Binder mutations against a bacterial YdhG-like domain-containing protein

Target: MKNAPVSTIDQYIRQAPREVQAKLKEMRAIIKSALPPETTEKISYQMPTFFLRGNLVHFAAFKNHIGFYPTPTGVSAFEKELEKYETSKGAIQFPFGKPLPAALIKRIVKYRASENLNKK

Starting binder: MSIYQQAVQMAYEKYPELKDKPLAKKVLDEYIDIADNTTLEAEEVENKLVEKYNLPPDSDIVAAFMFIDEKVDELQ

The predicted pose of the binder on its target:
């Protein structure tokens, strides 16, 4: 049976398995708390996406983790703090079995917001 | 060479394993064709292809699209 397409982060979370919905809501809230009010949400590349003068960060649920995509510059700027996480092609893996590192996520998101705000 | 062709060429240089994947070639050729022949934004073309081919977010092609979108912005 084919899943309905999602166009909002709310819809994405509602279609995710119930046991991971709380963590997805937590991830969304952490990111949103670090961003100015003009930031918008969308779906891009089939992932929850935050937009501020361009794509800012993405995240998605996988079988055993949340994938967090702050772009390669977001990864490289925090390389030392990210040593304990699996990373692949600009994605950071946060296992569902562990608390989200909220302070680190906020610092990465603020860094990315500063980059986008300074581009133009 | 169009900015879309240039960005795809840079993606092959960044991710050389894509050259050995027939699906990647098919999708990226289609990206260039649509982007060159329409007024759609580059990301819009990418998202249409992600949906058409049901590309997983952790696939090599989606990683390439994120890179390509960044390079198109730089080349404009």
């Amino acid at each position: 049976m084919k899943n309905a397409p999602v166009s909002t982060i709310d819809q994405y979370i509602r279609q995710a398995p119930r046991e991971v919905q709380a963590k997805l809501k937590e991830m969304r809230a952490i990111i949103k708390s670090a961003l100015p009010p003009e930031t918008t949400e969308k779906i891009s590349y089939q992932m929850p996406t935050f937009f501020l003068r361009g794509n800012l960060v993405h995240f998605a649920a996988f079988k055993n983790h949340i994938g967090f995509y702050p772009t390669p510059t977001g990864v490289s700027a925090f390389e030392k703090e990210l040593e304990k996480y699996e990373t692949s092609k600009g994605a950071i893996q946060f296992p569902f079995g562990k608390p989200l590192p909220a302070a680190l996520i906020k610092r990465i998101v603020k860094y990315r917001a500063s980059e986008n705000l300074n581009k133009k | 060479m169009s900015i879309y062709q240039q960005a795809v060429q840079m993606a092959y240089e960044k991710y050389p394993e894509l050259k050995d994947k027939p699906l990647a070639k098919k999708v990226l050729d289609e990206y260039i064709d649509i982007a060159d022949n329409t007024t759609l934004e580059a990301e819009e073309v990418e998202n249409k292809l992600v949906e058409k081919y049901n590309l997983p977010p952790d696939s090599d092609i989606v990683a390439a699209f994120m890179f390509i979108d960044e390079k198109v912005d730089e080349l404009q």

All structures and changes in binding described here are computational predictions, not measurements.

1. The starting binder serves as the template for E43K and E46L, both in helix 4. E43 forms a salt bridge with target K42 and hydrogen bonds with S44 and N55, while E46 packs against and hydrogen-bonds to target Y45. Predicted binding is weaker. Both new side chains merely graze the target, probably because lysine is repelled by K42 and leucine cannot hydrogen-bond.

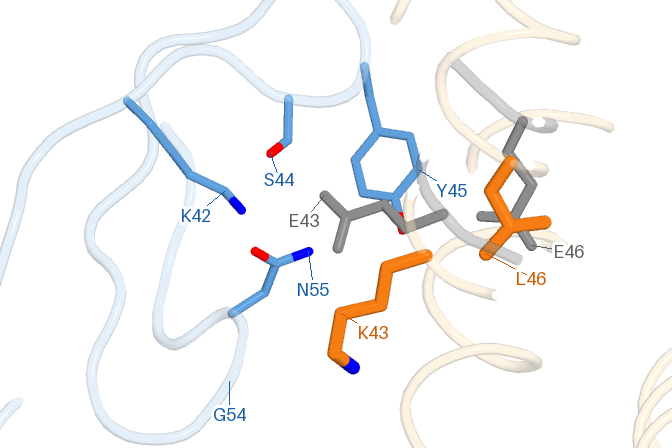
E43K and E46L near target K42, S44, Y45 and N55, with old side chains gray, new ones orange and target residues blue. Only one of the repeated predictions is pictured each time, with dashes for its possible hydrogen bonds; some don't hold up in repeat predictions, and the text doesn't count them.

2. The next candidate combines L55V with M66D. Loop residue L55 brushes target Q46, and M66, in helix 5, rests against target Y45 and Y69. The modelled interface deteriorates sharply. V55 has no steady contact, and D66 hydrogen-bonds to target Y45, N55 and H58. Those bonds may not repay the cost of stripping water from a charge among aromatic rings.

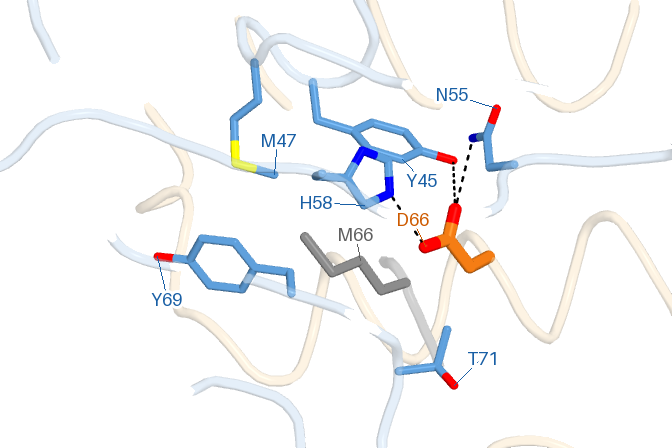
M66D with target Y45, N55, H58 and Y69.

3. N47D alters a helix 4 residue that hydrogen-bonds to target S44 and the Y45 backbone, while D60Y replaces a helix 5 salt bridge partner of target K89. Predicted binding is essentially unchanged, and the template stays. D47 preserves the hydrogen bonds and Y60 lies against K89, so packing may substitute for the charge pair.

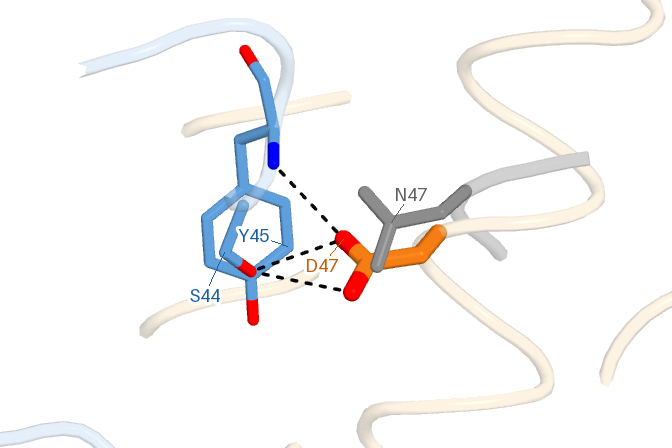
N47D beside target S44 and Y45.

4. V50I enlarges a helix 4 residue touching target Y45 and Q46, and D69L replaces a helix 5 residue at the fringe of Y45. The modelled interface deteriorates. I50 retains Y45 but loses Q46, and L69 remains peripheral. The added hydrophobic bulk apparently finds little to cover.

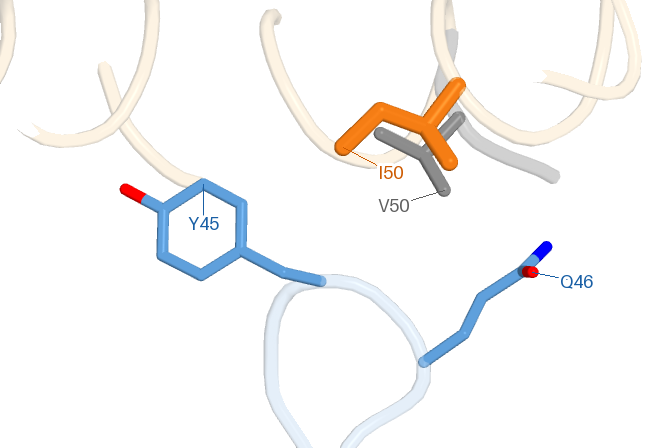
V50I beside target Y45 and Q46.

5. E46K, P57A and D69G come together. E46 engages target Y45, D69 grazes it, and loop residue P57 sits against target M47 and F62. Predicted binding is much weaker. K46 still engages Y45, but A57 loses F62, G69 makes no steady contact, and the binder's E43 loses its salt bridge. Alanine and glycine may also loosen the loop and helix.

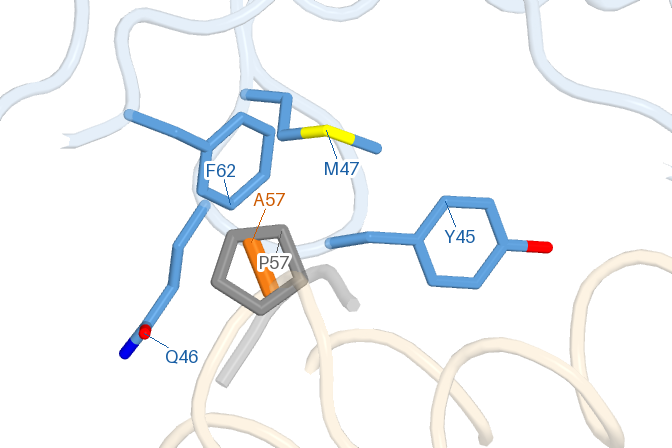
P57A near target M47 and F62.

6. E46D and F65M change residues in helices 4 and 5 that both lean on target Y45. Here predicted binding is weaker. D46 keeps the glutamate's interactions, whereas M65 has no steady contact. Loss of ring-to-ring packing is a plausible cause, though the mutations are not separated.

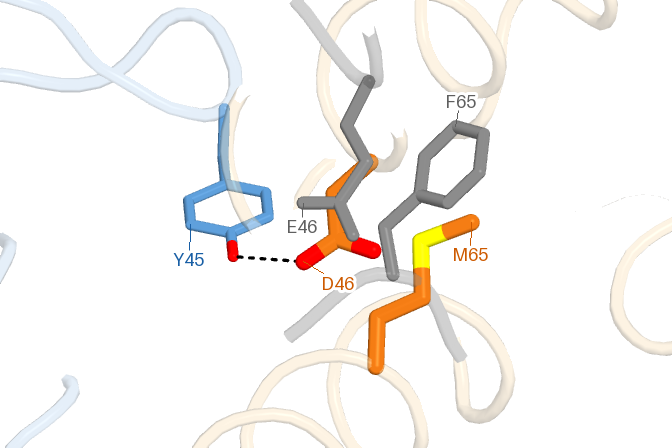
E46D and F65M around target Y45.

7. E17W replaces a helix 2 residue that skims target K89, and E43L replaces the partner of target K42, S44 and N55. The result is a poorer modelled interface. W17 finds no lasting contact and L43 packs against target Y45, which seems inadequate compensation for the glutamate's polar bonds.

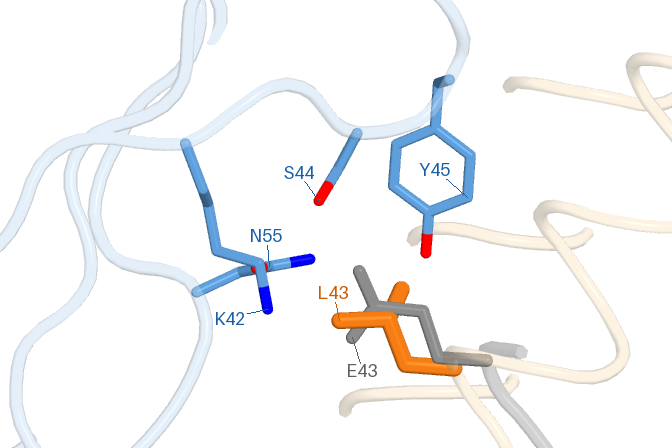
E43L with target K42, S44, Y45 and N55.

8. L55I and P57W both fall in the loop, where L55 brushes target Q46 and P57 meets target M47 and F62. The modelled interface deteriorates greatly. I55 loses contact, W57 lies against target Y45 and Q46, and the binder shifts, breaking its E43 salt bridge and N47 hydrogen bonds. The tryptophan is probably too large for the proline's place.

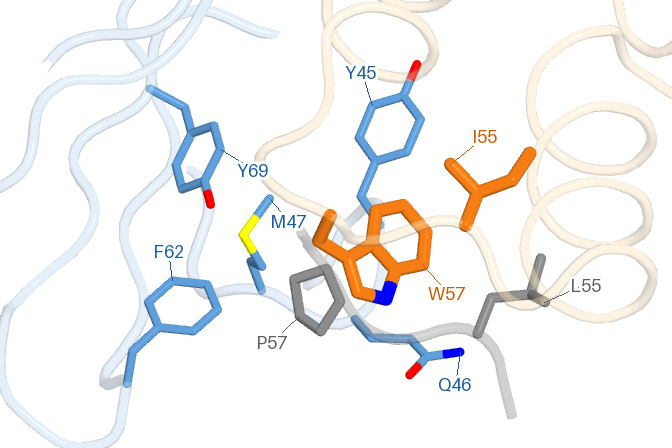
P57W and L55I near target Y45, Q46, M47 and F62.

9. In the same loop, L55M accompanies D58S. L55 lies at the edge of target Q46, and D58 rests on target F62. Predicted binding weakens. Both contacts survive and the S58 backbone gains a hydrogen bond to target K89, although the binder's E46 stops packing on target Y45. These changes offer no clear explanation.

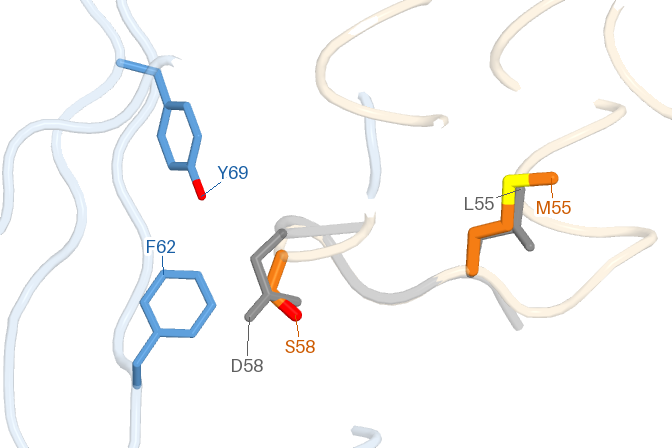
D58S and L55M with target F62 and Y69.

10. M66I and I68M both lie in helix 5, where M66 touches target Y45 and Y69 and I68 has no steady contact. The modelled interface improves, and this candidate becomes the template. I66 reaches target H58 and T71 as well as both tyrosines, and the binder's F67 now meets target P72. A compact, branched hydrophobe seems to suit this aromatic patch, although M68, still without contact, could contribute indirectly.

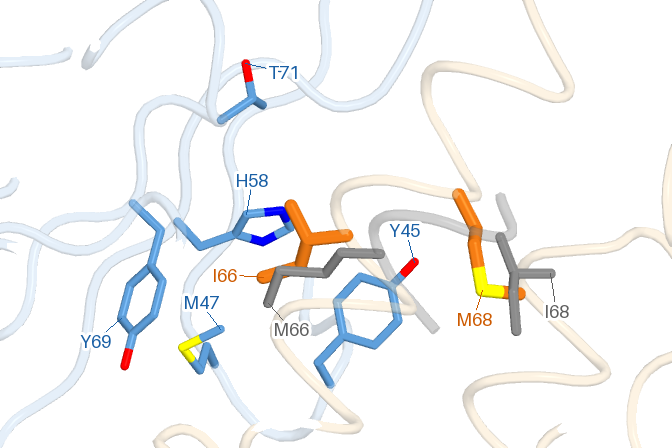
M66I and I68M with target Y45, H58, Y69 and T71.

11. I66Q changes the residue seated on that patch, and D69W changes one that skims target Y45 and N55. Predicted binding is far weaker. Q66 keeps Y45 and hydrogen-bonds to target H58 but gives up Y69 and T71, while W69 packs on target G54 and N55. Reduced nonpolar coverage of the patch may be responsible.

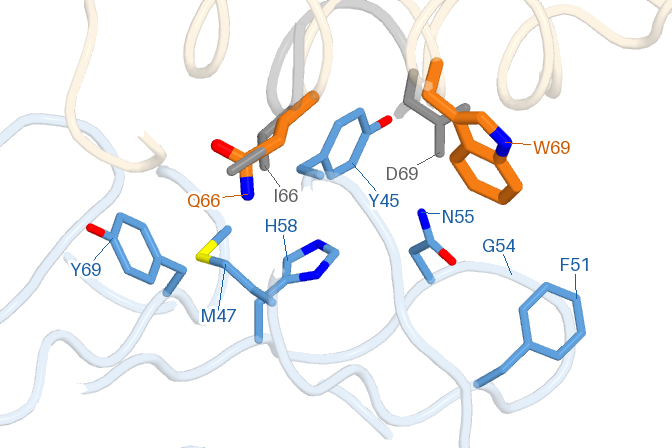
I66Q and D69W near target Y45, G54, N55, H58 and Y69.

12. I66D alone replaces the isoleucine lying against target Y45, H58, Y69 and T71. The modelled interface deteriorates severely. Aspartate exchanges that packing for hydrogen bonds to target Y45, N55 and H58. With no other mutation involved, this suggests that the site values hydrophobic contact above polar bonding.

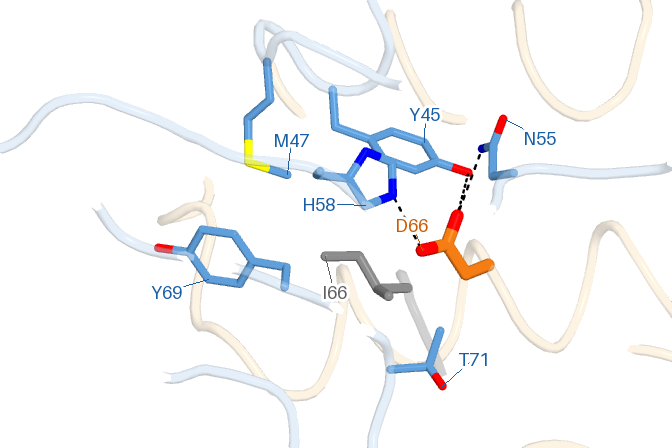
I66D among target Y45, N55, H58, Y69 and T71.

13. P57M replaces the loop proline, which packs on target M47 and F62 and hydrogen-bonds through its backbone to target Y69. Predicted binding becomes much weaker. Methionine keeps all of these and adds target Q46 and A60, so the contacts do not explain the loss. Proline's rigid ring may hold the loop in shape, consistent with the alanine and tryptophan candidates.

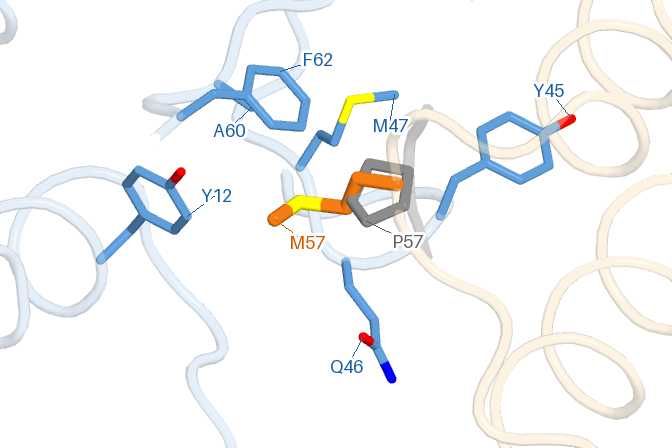
P57M with target Q46, M47, A60 and F62.

14. This candidate carries K14Y in helix 1 with V62F and E70T in helix 5. K14 touches target P72, V62 touches target Y45, and E70 hydrogen-bonds to target T73 near the like-charged E115. The modelled interface deteriorates markedly. Y14 adds target T73 and S76, and the new phenylalanine adds target M47 and Y69, but T70 only grazes the surface. The larger rings may disturb the fit, since the binder's N47 and V50 also lose contacts.

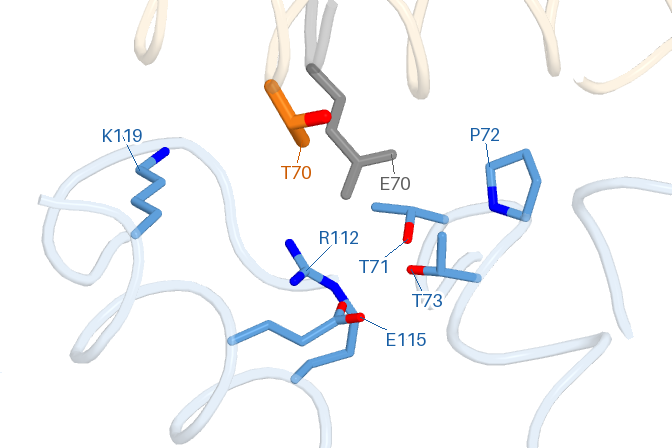
E70T near target T71, T73, R112, E115 and K119.

15. D69N removes the charge from a helix 5 residue on the margin of target Y45 and N55. Predicted binding is stronger, and the mutation joins the template. N69 is just as peripheral, while the binder's E70 trades its bond to target T73 for packing on T71 and no longer sits close to E115. Relief of repulsion, or cheaper desolvation of a neutral amide, could explain the gain.

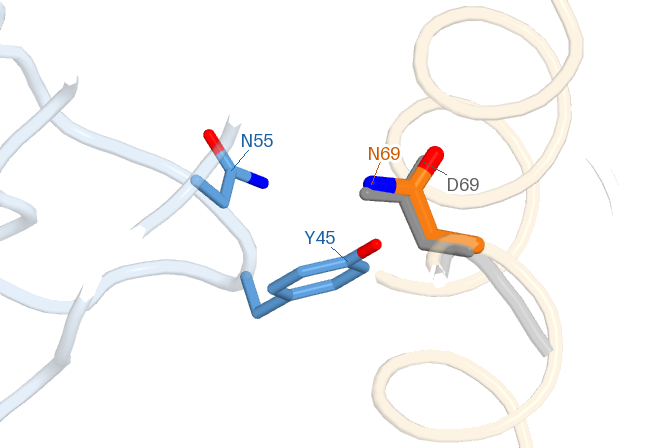
D69N beside target Y45 and N55.

16. K14M, Y31F and K48M fall in helices 1, 3 and 4. K14 now only skims target P72, and the other two have no steady contact. The modelled interface improves, making this the new template. M14 packs on target P72 and K89 and hydrogen-bonds to K89 through its backbone, although the binder's E17 loses its salt bridge there. An uncharged chain plausibly sits better beside a lysine, but F31 and M48, still out of contact, may share the credit.

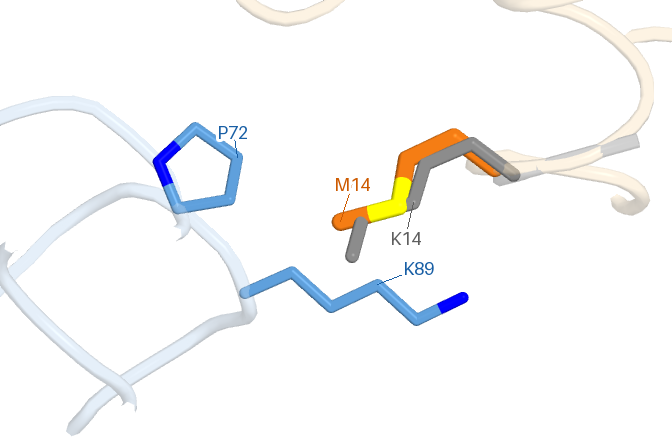
K14M with target P72 and K89.

17. I66D is applied to this template, in which the isoleucine touches target Y45, H58 and Y69. Predicted binding is far weaker. D66 packs on Y45 and H58 and hydrogen-bonds to H58, but Y69 is lost, as is the contact between binder F67 and target P72. Burying a charge here again appears costly.

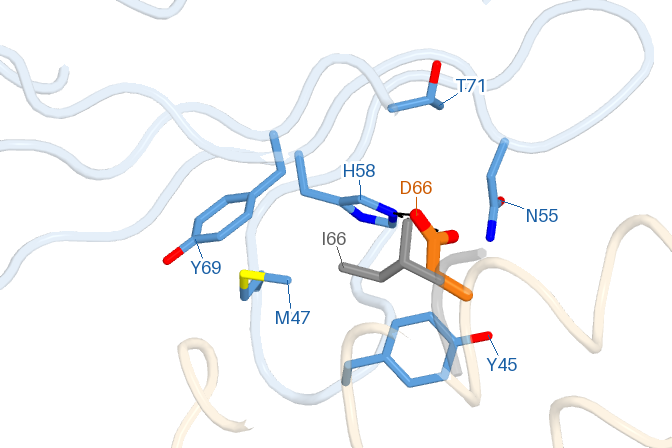
I66D with target Y45, H58 and Y69.

18. E43N and D58Y replace the helix 4 salt bridge partner of target K42 and the loop residue resting on target F62. The modelled interface deteriorates. N43 hydrogen-bonds to target K42, S44, Y45 and N55, and Y58 reaches nothing new. As with the lysine and leucine candidates, the missing negative charge at 43 is a likely factor.

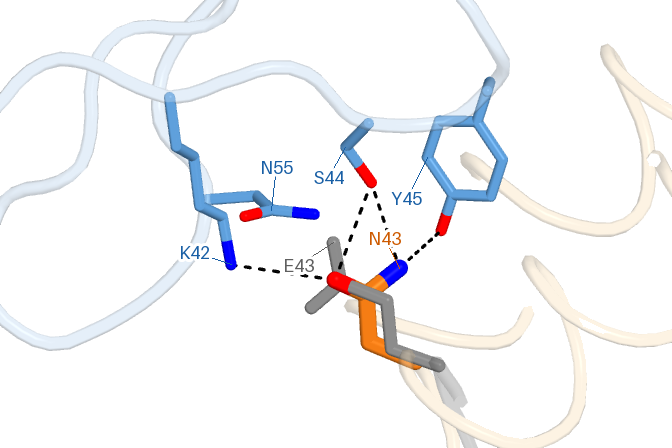
E43N with target K42, S44, Y45 and N55.

19. M14H, I66R and N69R replace the residues that respectively meet target P72 and K89, cover the aromatic patch, and skim target Y45 and N55. Predicted binding is much weaker, and the complex cannot be modelled with confidence. No new contacts can be assigned, though a long, charged arginine at 66 probably suits the patch poorly.

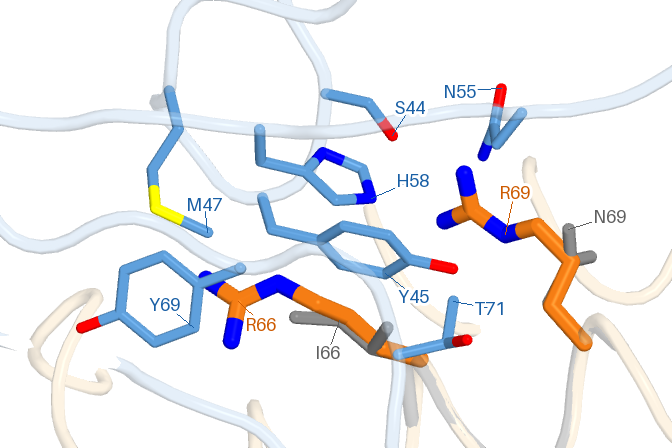
I66R and N69R, laid onto the template's pose, near target Y45, N55, H58 and Y69.

The best design is candidate 16, which carries K14M, Y31F, K48M, M66I, I68M and D69N. Its interface is modelled with confidence, and its predicted binding is far stronger than that of the starting binder.

Final binder: MSIYQQAVQMAYEMYPELKDKPLAKKVLDEFIDIADNTTLEAEEVENMLVEKYNLPPDSDIVAAFIFMNEKVDELQ

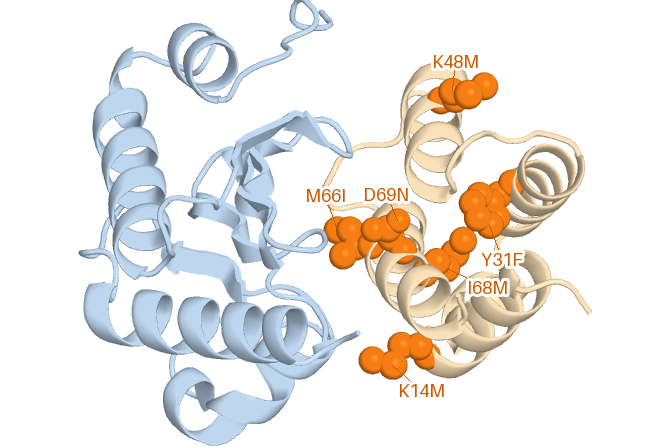
The final complex, with the target pale blue, the binder pale orange and side chains that differ from the start as orange spheres.

The predictions favor a binder that surrounds target Y45 with E46, N47, V62, F65 and a hydrophobic residue at 66, where isoleucine also covers target H58 and Y69. They favor proline at 57 against target M47 and F62, and glutamate at 43 facing target K42, S44 and N55. At the edges, they prefer neutral asparagine to aspartate at 69. The best design also places M14 against target P72 and K89, F67 against P72, and E70 in salt bridges with target R112 and K119, though none of these is tested alone.

The predictions disfavor polar or charged side chains at 66, replacement of the loop proline, and probably loss of the charge at 43. Extra bulk or hydrogen bonds are no guarantee of a better modelled interface, as several candidates gain contacts while their predicted binding weakens.